Side-chain substitutions in a minibinder against a Leptospiraceae MGMT family protein

The binder covers a patch of short helices and loops on an MGMT family protein from a Leptospiraceae bacterium. One side of the patch is rich in arginine, while the other is lined by loops carrying serine, glycine, leucine and proline. The binder has 92 residues and meets this surface with its first two helices. All structures and outcomes here are computed, not measured, with each effect judged by comparing predicted interfaces.

Target sequence: MSADRQSLNNANDLRNRIVQCIKSIPAGRVASYGQIAKMAGHPRAARQVARVLRQSGRSENLPWHRIINSGGRISLPGRGQIDSPYARQKSLLIKEGIKFDATDRVDFKQFGVRRIRRADMSSKASRKR

Starting binder: SELAEAYGKWLKNFLPNLEKAKQKAEDFLKFVVGVADRVKREGGGGAEEILEELEDLIEKIEDPIIYMEHLAIWEVEQFENFLEKMRELEQQ

Backbone model:
Amino acid sequence: MSADRQSLNNANDLRNRIVQCIKSIPAGRVASYGQIAKMAGHPRAARQVARVLRQSGRSENLPWHRIINSGGRISLPGRGQIDSPYARQKSLLIKEGIKFDATDRVDFKQFGVRRIRRADMSSKASRKR
Amino acid sequence: SELAEAYGKWLKNFLPNLEKAKQKAEDFLKFVVGVADRVKREGGGGAEEILEELEDLIEKIEDPIIYMEHLAIWEVEQFENFLEKMRELEQQ
């Protein structure tokens, strides 16, 4: 297998695992980009999680709004602007019962994912990093 | 219009500067990842604790990179929407 084909196959495998992990986030919970990357077995792929969301989040009906940065903040621009990406994400989270504090931060202790089932993943993959 | 030209000029300056800032963060991330990989490969006592700190730092560096990628796309979209609105007003 050529290096180019192997790189494409690896990227598709990571993308698919990221999509599975995103879909597993229940309503009313949030995860960071880094948490999704770790769950997907690639703990240093947080930037790839963000790219998957940009490329496929709405077209694949992913719960993209449930992913925020590690500081508990929305990582989309347009804070304070009507109908911005920021405002849309915040509205969706509020609808699901998420609370933002006075500094617009979500408390991961209260709203972070706690027990994510990896039943869709192989048992070997679900136990790796 | 003068406003459209000024906005375009500002954006032409802003986007390369944003990319430079993103690239500096990516370079630092690459360095920290390299250190983490070396510790994992050559680690002795205490390596796990050091790796945890390095992984936390990696995540803190990744957050602004992710935001900067979103911001670049957003600013281009805002400019394009502005130009479309200007065309609509000019046809009235």

Every substitution is in the binder. Each variant is built on the incumbent, meaning the best design so far, and compared with it.

Changing glutamate 26 to aspartate, in the first helix, leaves the ranking about the same. Both acids form a salt bridge with the target's Arg47, so the shorter one apparently still reaches. The incumbent keeps Glu26.

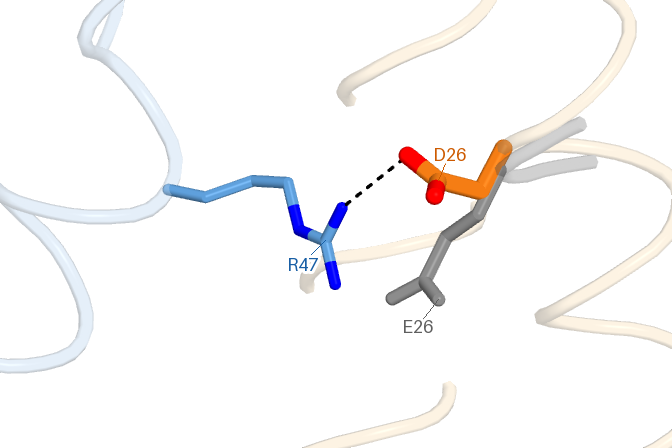
Glutamate 26 to aspartate beside target Arg47, with the old side chain gray, the new one orange and target residues blue. Only one of the repeated predictions is pictured each time, with dashes for its possible hydrogen bonds; the text goes by what most predictions agree on, which may be fewer bonds.

Isoleucine 66 to lysine, in the second helix, gives a large predicted loss. The isoleucine nestles among the target's Tyr33, Ala46, Arg47 and Ala50, whereas the variant cannot be placed reliably. Burying a positive charge beside an arginine is a likely cause.

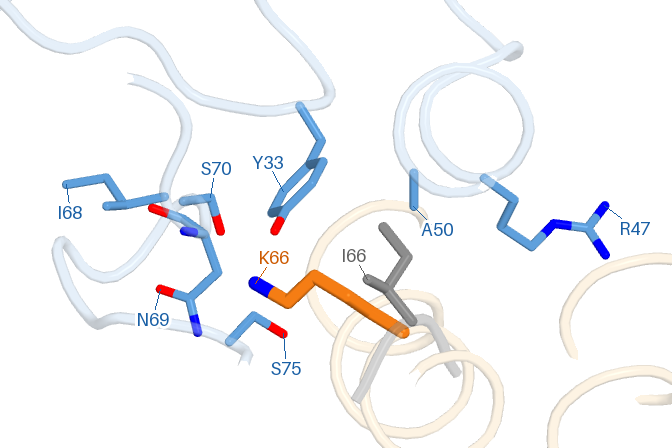
Isoleucine 66 to lysine, overlaid on the earlier pose, near target Tyr33, Arg47, Ala50 and Ser70.

Alanine 36 to aspartate, together with isoleucine 58 to valine, ranks far lower. The original residues, one on each helix, only graze the target's Arg44, and the variant has no dependable docked position. Such light contacts do not explain the loss, and neither substitution can be blamed alone.

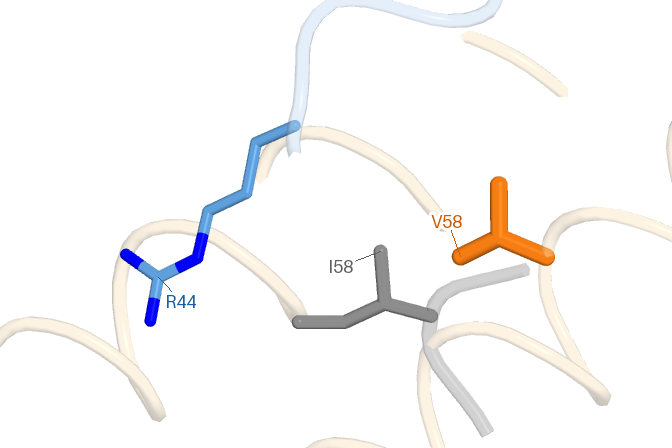
Isoleucine 58 to valine, overlaid on the earlier pose, with target Arg44.

With isoleucine 65 to tryptophan, predicted affinity decreases sharply. This second-helix isoleucine rests against the target's Arg47, and with tryptophan the model settles on no convincing complex. The large indole ring may simply not fit.

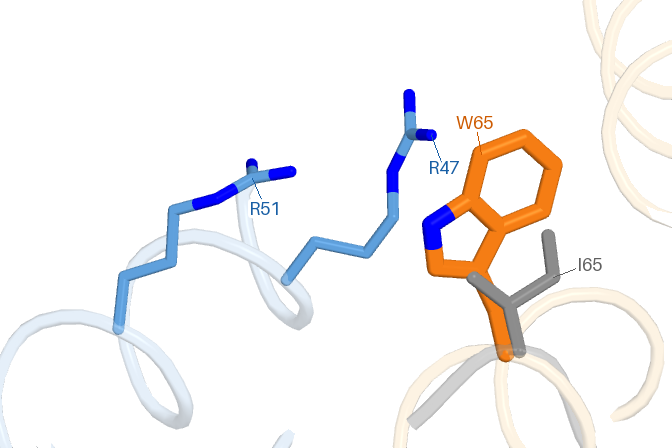
Isoleucine 65 to tryptophan near target Arg47 and Arg51.

Phenylalanine 28 to tyrosine ranks higher. Neither ring makes lasting contact with the target, so the contacts offer no explanation, although the added hydroxyl might affect how the first helix sits within the binder. This variant becomes the incumbent, and Tyr28 is carried forward.

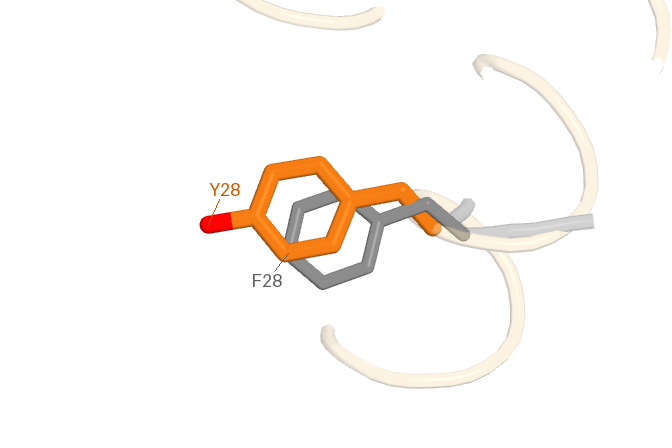
Phenylalanine 28 to tyrosine, with no target residue close enough to draw.

Combining glutamate 26 to phenylalanine with isoleucine 66 to valine makes the design much less likely to bind, by the model. No reliable pose emerges. The pair removes an acid partner of the target's Arg47 and shrinks the side chain lodged between its Tyr33 and Ala50, and either could be costly.

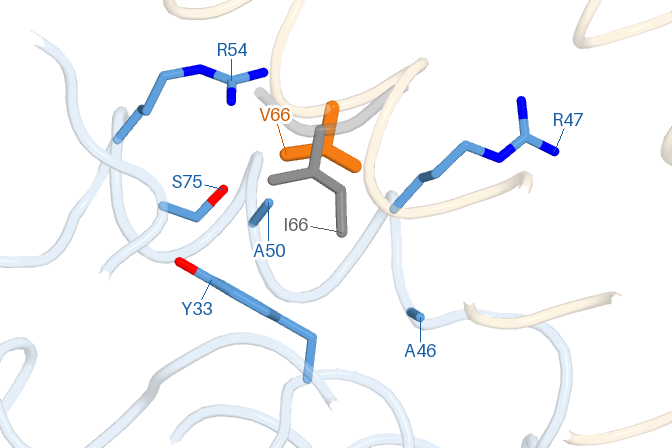
Isoleucine 66 to valine, overlaid on the earlier pose, near target Tyr33, Ala46, Arg47 and Ala50.

Histidine 70 to leucine is predicted to bind far worse. This second-helix histidine touches the target's Arg54 and Leu76 and hydrogen-bonds to the backbone of its Ser75, while leucine keeps only the Leu76 contact. Binder Leu71 gains contact with target Pro77, but binder Asp63 and Trp74 lose packing against target Ser70 and Gly78, respectively. A purely aliphatic side chain seems a poor match for this partly polar spot.

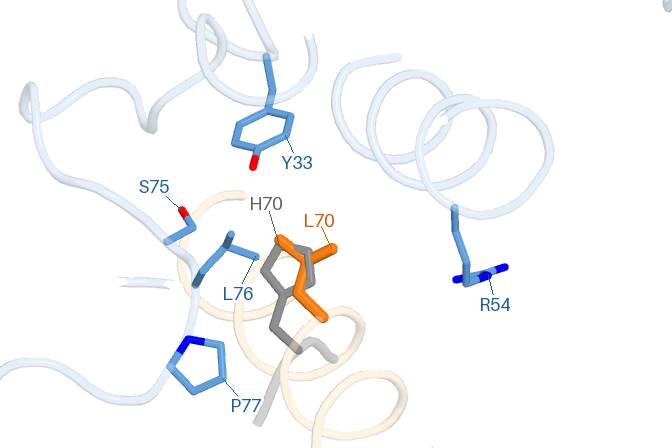
Histidine 70 to leucine near target Arg54, Ser75 and Leu76.

Isoleucine 65 to valine brings a predicted loss. Valine still lies against the target's Arg47, so the contact survives. Being one carbon smaller, it may cover the arginine's hydrocarbon stem less well.

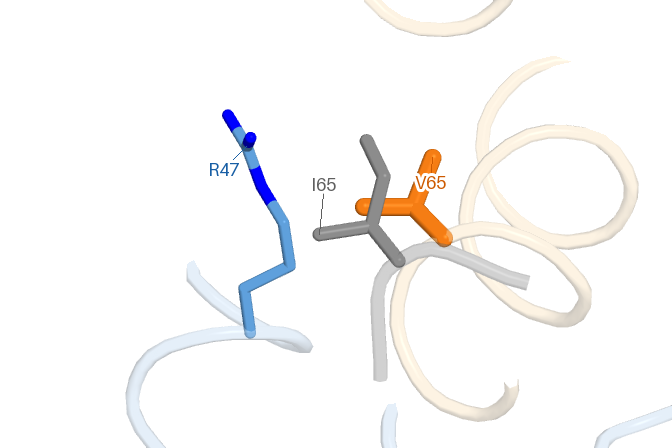
Isoleucine 65 to valine beside target Arg47.

A variant carrying leucine 29 to methionine and leucine 71 to phenylalanine ranks lower. Methionine, like the leucine before it, only brushes the target's Arg47. Phenylalanine turns a glancing contact with target Pro77 into real packing, but binder Tyr67 loses its hold on that proline. Target Arg47 also gains a salt bridge from binder Glu69 and a like-charged neighbour in binder Lys22. These mixed changes point to no single cause.

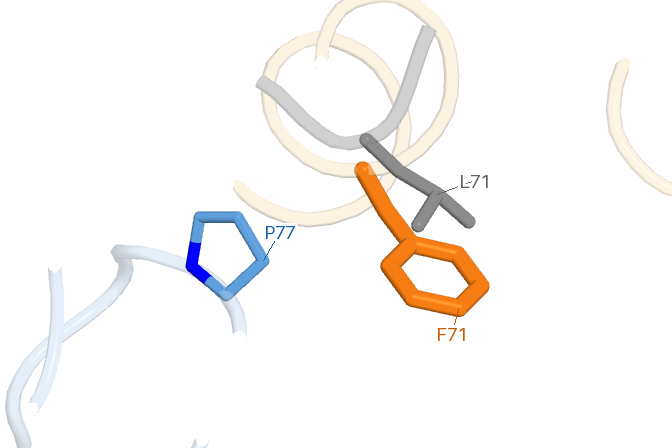
Leucine 71 to phenylalanine beside target Pro77.

For valine 33 to tyrosine, in the first helix, predicted affinity increases. Valine hardly reaches the target's Arg44, whereas tyrosine lies against it and hydrogen-bonds to its backbone. Binder His70 also gains packing with target Ser75, though binder Glu55 gives up its salt bridge to Arg44. The longer aromatic side chain probably fills space that valine leaves open. The new incumbent carries Tyr28 and Tyr33.

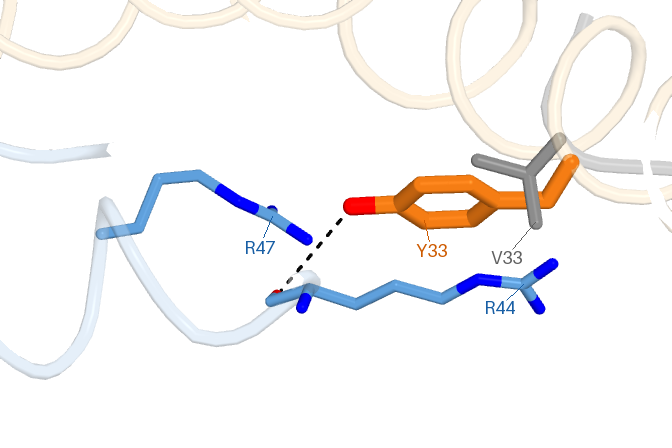
Valine 33 to tyrosine near target Arg44 and Arg47.

Glutamate 62 to tyrosine plus isoleucine 65 to leucine produces a large predicted loss. In the incumbent, the glutamate lightly touches the target's Arg44 and Ala46, and the isoleucine leans on its Arg47. The variant's placement is uncertain. Losing an acid near the arginines, adding bulk or reshaping position 65 could each contribute.

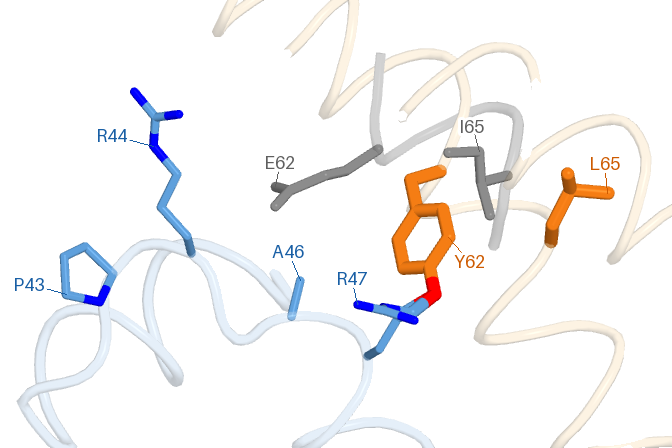
Glutamate 62 to tyrosine and isoleucine 65 to leucine near target Pro43, Arg44, Ala46 and Arg47.

Glutamate 55 to glutamine with histidine 70 to tyrosine makes no appreciable difference to the ranking. The glutamate, by now paired with the target's Arg117, gives way to a glutamine that just skims target Pro43. Tyrosine lacks histidine's hydrogen bond to the target's Ser75 backbone, but keeps the packing with Ser75 and Leu76 and extends it to Ala50. Binder Tyr67 loses contact with target Pro77. The broader packing may offset these losses, and neither substitution is kept.

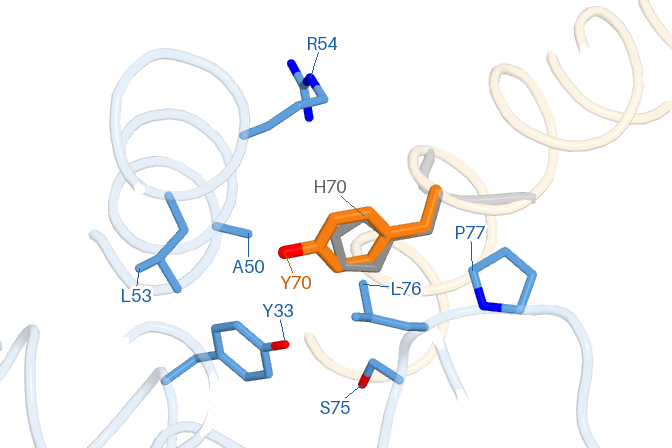
Histidine 70 to tyrosine near target Ala50, Arg54, Ser75 and Leu76.

The pairing of isoleucine 65 to glutamine and tyrosine 67 to phenylalanine is predicted to bind much worse. The original residues contact the target's Arg47 and its Ser75 and Pro77, respectively, and the variant yields no trustworthy arrangement. A polar replacement at 65 is a reasonable suspect given the earlier results there, but the missing hydroxyl at 67 is not tested separately.

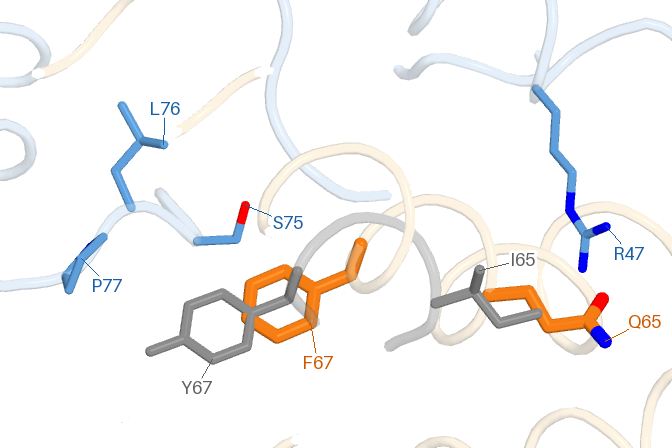
Isoleucine 65 to glutamine and tyrosine 67 to phenylalanine near target Arg47, Ser75, Leu76 and Pro77.

Histidine 70 to leucine, now on the incumbent with Tyr33, ranks lower, though by less than before. Leucine preserves the packing against the target's Ser75 and Leu76 but cannot hydrogen-bond to the Ser75 backbone. Unlike tyrosine, it adds no contact that might compensate.

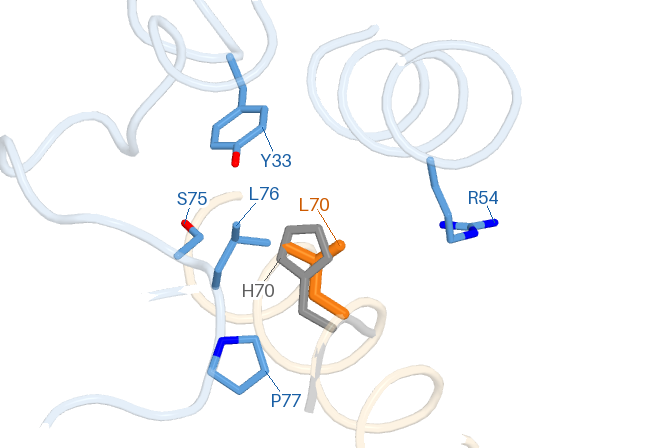
Histidine 70 to leucine beside target Ser75, Leu76 and Pro77.

When the substitution is glutamate 26 to tyrosine, predicted affinity decreases. The ring lies against the target's Arg47, but the salt bridge is gone. Since aspartate is tolerated here, negative charge appears to matter more than exact length.

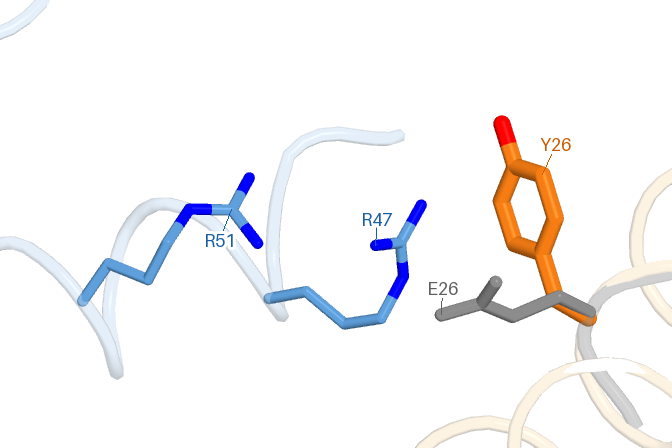
Glutamate 26 to tyrosine near target Arg47 and Arg51.

Histidine 70 to isoleucine is less likely to bind, by the model. Isoleucine touches the target's Leu76 and Pro77 but loses both the packing and the hydrogen bond at Ser75. Binder Glu69 also loses its salt bridge with target Arg54. As with leucine, hydrocarbon contact with the loop seems insufficient.

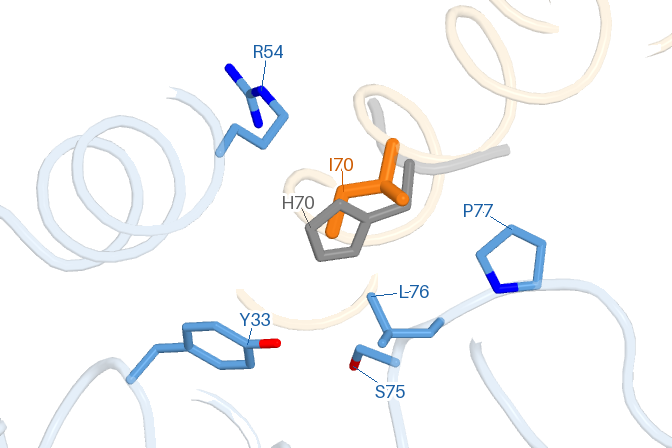
Histidine 70 to isoleucine near target Arg54, Ser75, Leu76 and Pro77.

Proline 64 to alanine, together with histidine 70 to asparagine, gives a predicted gain. Asparagine gives up histidine's packing, but retains the hydrogen bond to the target's Ser75 backbone and adds one to its Arg54. Around target Arg47, binder Glu69 gains a salt bridge, Glu26 adds packing and the like-charged Lys22 draws near. Binder Tyr67 loses contact with target Pro77.

Position 64 has no persistent target contact with either residue, though alanine generally suits a helix better than proline. Improved polar pairing and a steadier second helix are both plausible, and the credit cannot be divided. Ala64 and Asn70 both join the incumbent.

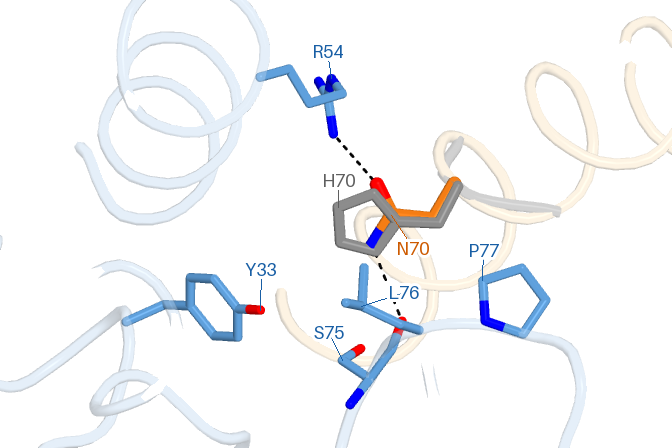
Histidine 70 to asparagine near target Arg54, Ser75 and Leu76.

Tyrosine 33 to tryptophan with glutamate 59 to alanine ranks about level. Tryptophan lies against the target's Arg44, as tyrosine does. Alanine loses glutamate's hydrogen bond to target Ser32 and its packing with Gly34, keeping only a faint touch on Ser70. Meanwhile, binder Asp63 and Tyr67 gain packing with target Ser70 and Pro77, respectively. The effects may cancel, and the incumbent stands.

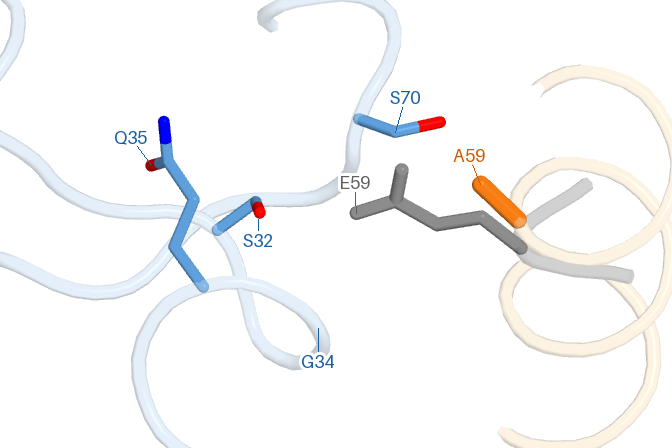
Glutamate 59 to alanine near target Ser32, Gly34, Gln35 and Ser70.

Isoleucine 66 to leucine lowers predicted affinity steeply. Leucine still meets the target's Tyr33, Arg47 and Ala50 but misses Ala46. Binder Glu62 also loses contact with that alanine, and binder Glu59 loses its hydrogen bond to target Ser32. Because the two side chains are isomers, the site appears to select for shape as well as hydrophobicity.

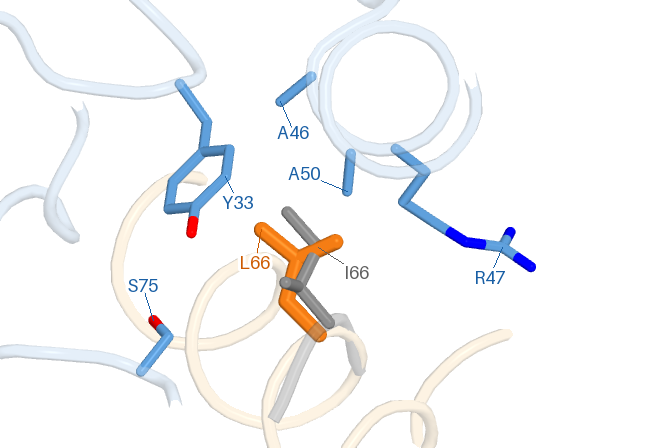
Isoleucine 66 to leucine among target Tyr33, Ala46, Arg47 and Ala50.

The best design overall carries phenylalanine 28 to tyrosine, valine 33 to tyrosine, proline 64 to alanine and histidine 70 to asparagine. It ranks far higher than the starting binder, and its interface is predicted with confidence.

Final binder: SELAEAYGKWLKNFLPNLEKAKQKAEDYLKFVYGVADRVKREGGGGAEEILEELEDLIEKIEDAIIYMENLAIWEVEQFENFLEKMRELEQQ

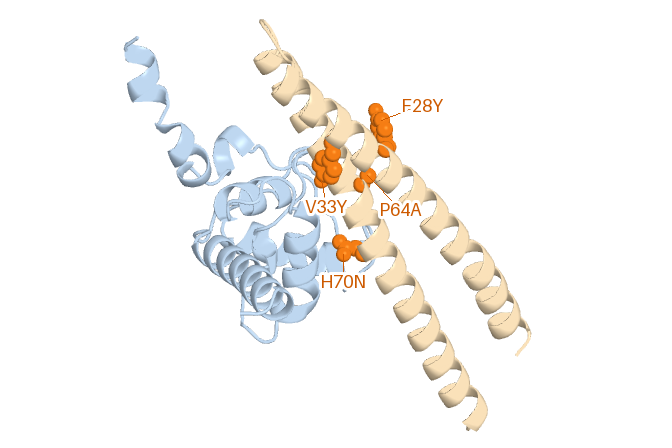
The final complex, with the target pale blue, the binder pale orange and side chains that differ from the start shown as orange spheres.

For this target, the predictions favor a closely fitted hydrophobic centre on the binder's second helix. Binder Ile66 sits among target Tyr33, Ala46, Arg47 and Ala50, and binder Ile65 rests on Arg47. Every variant that replaces either isoleucine ranks lower, even when the lone change is conservative.

Around that centre, the model favors partners for the target's arginines: an acid at binder position 26 for Arg47, and an aromatic ring at 33 for Arg44, with tyrosine the best supported. At binder position 70 it prefers a side chain able to hydrogen-bond to the target's Ser75 backbone, as asparagine and histidine do, although tyrosine's wider packing is tolerated in a double substitution. Binder Asp37 and Glu69 add salt bridges to the arginines, Asp63 hydrogen-bonds to target Ser70, and Trp74 covers target Pro77 and Pro85, but none of these is tested by substitution. Away from the interface, the predictions favor Tyr28, and Ala64 in combination with Asn70.

The changes to avoid, by the model, are adding positive charge or altering the branching at binder position 66, enlarging or trimming 65, trading the acid at 26 for a ring, and placing leucine or isoleucine at 70.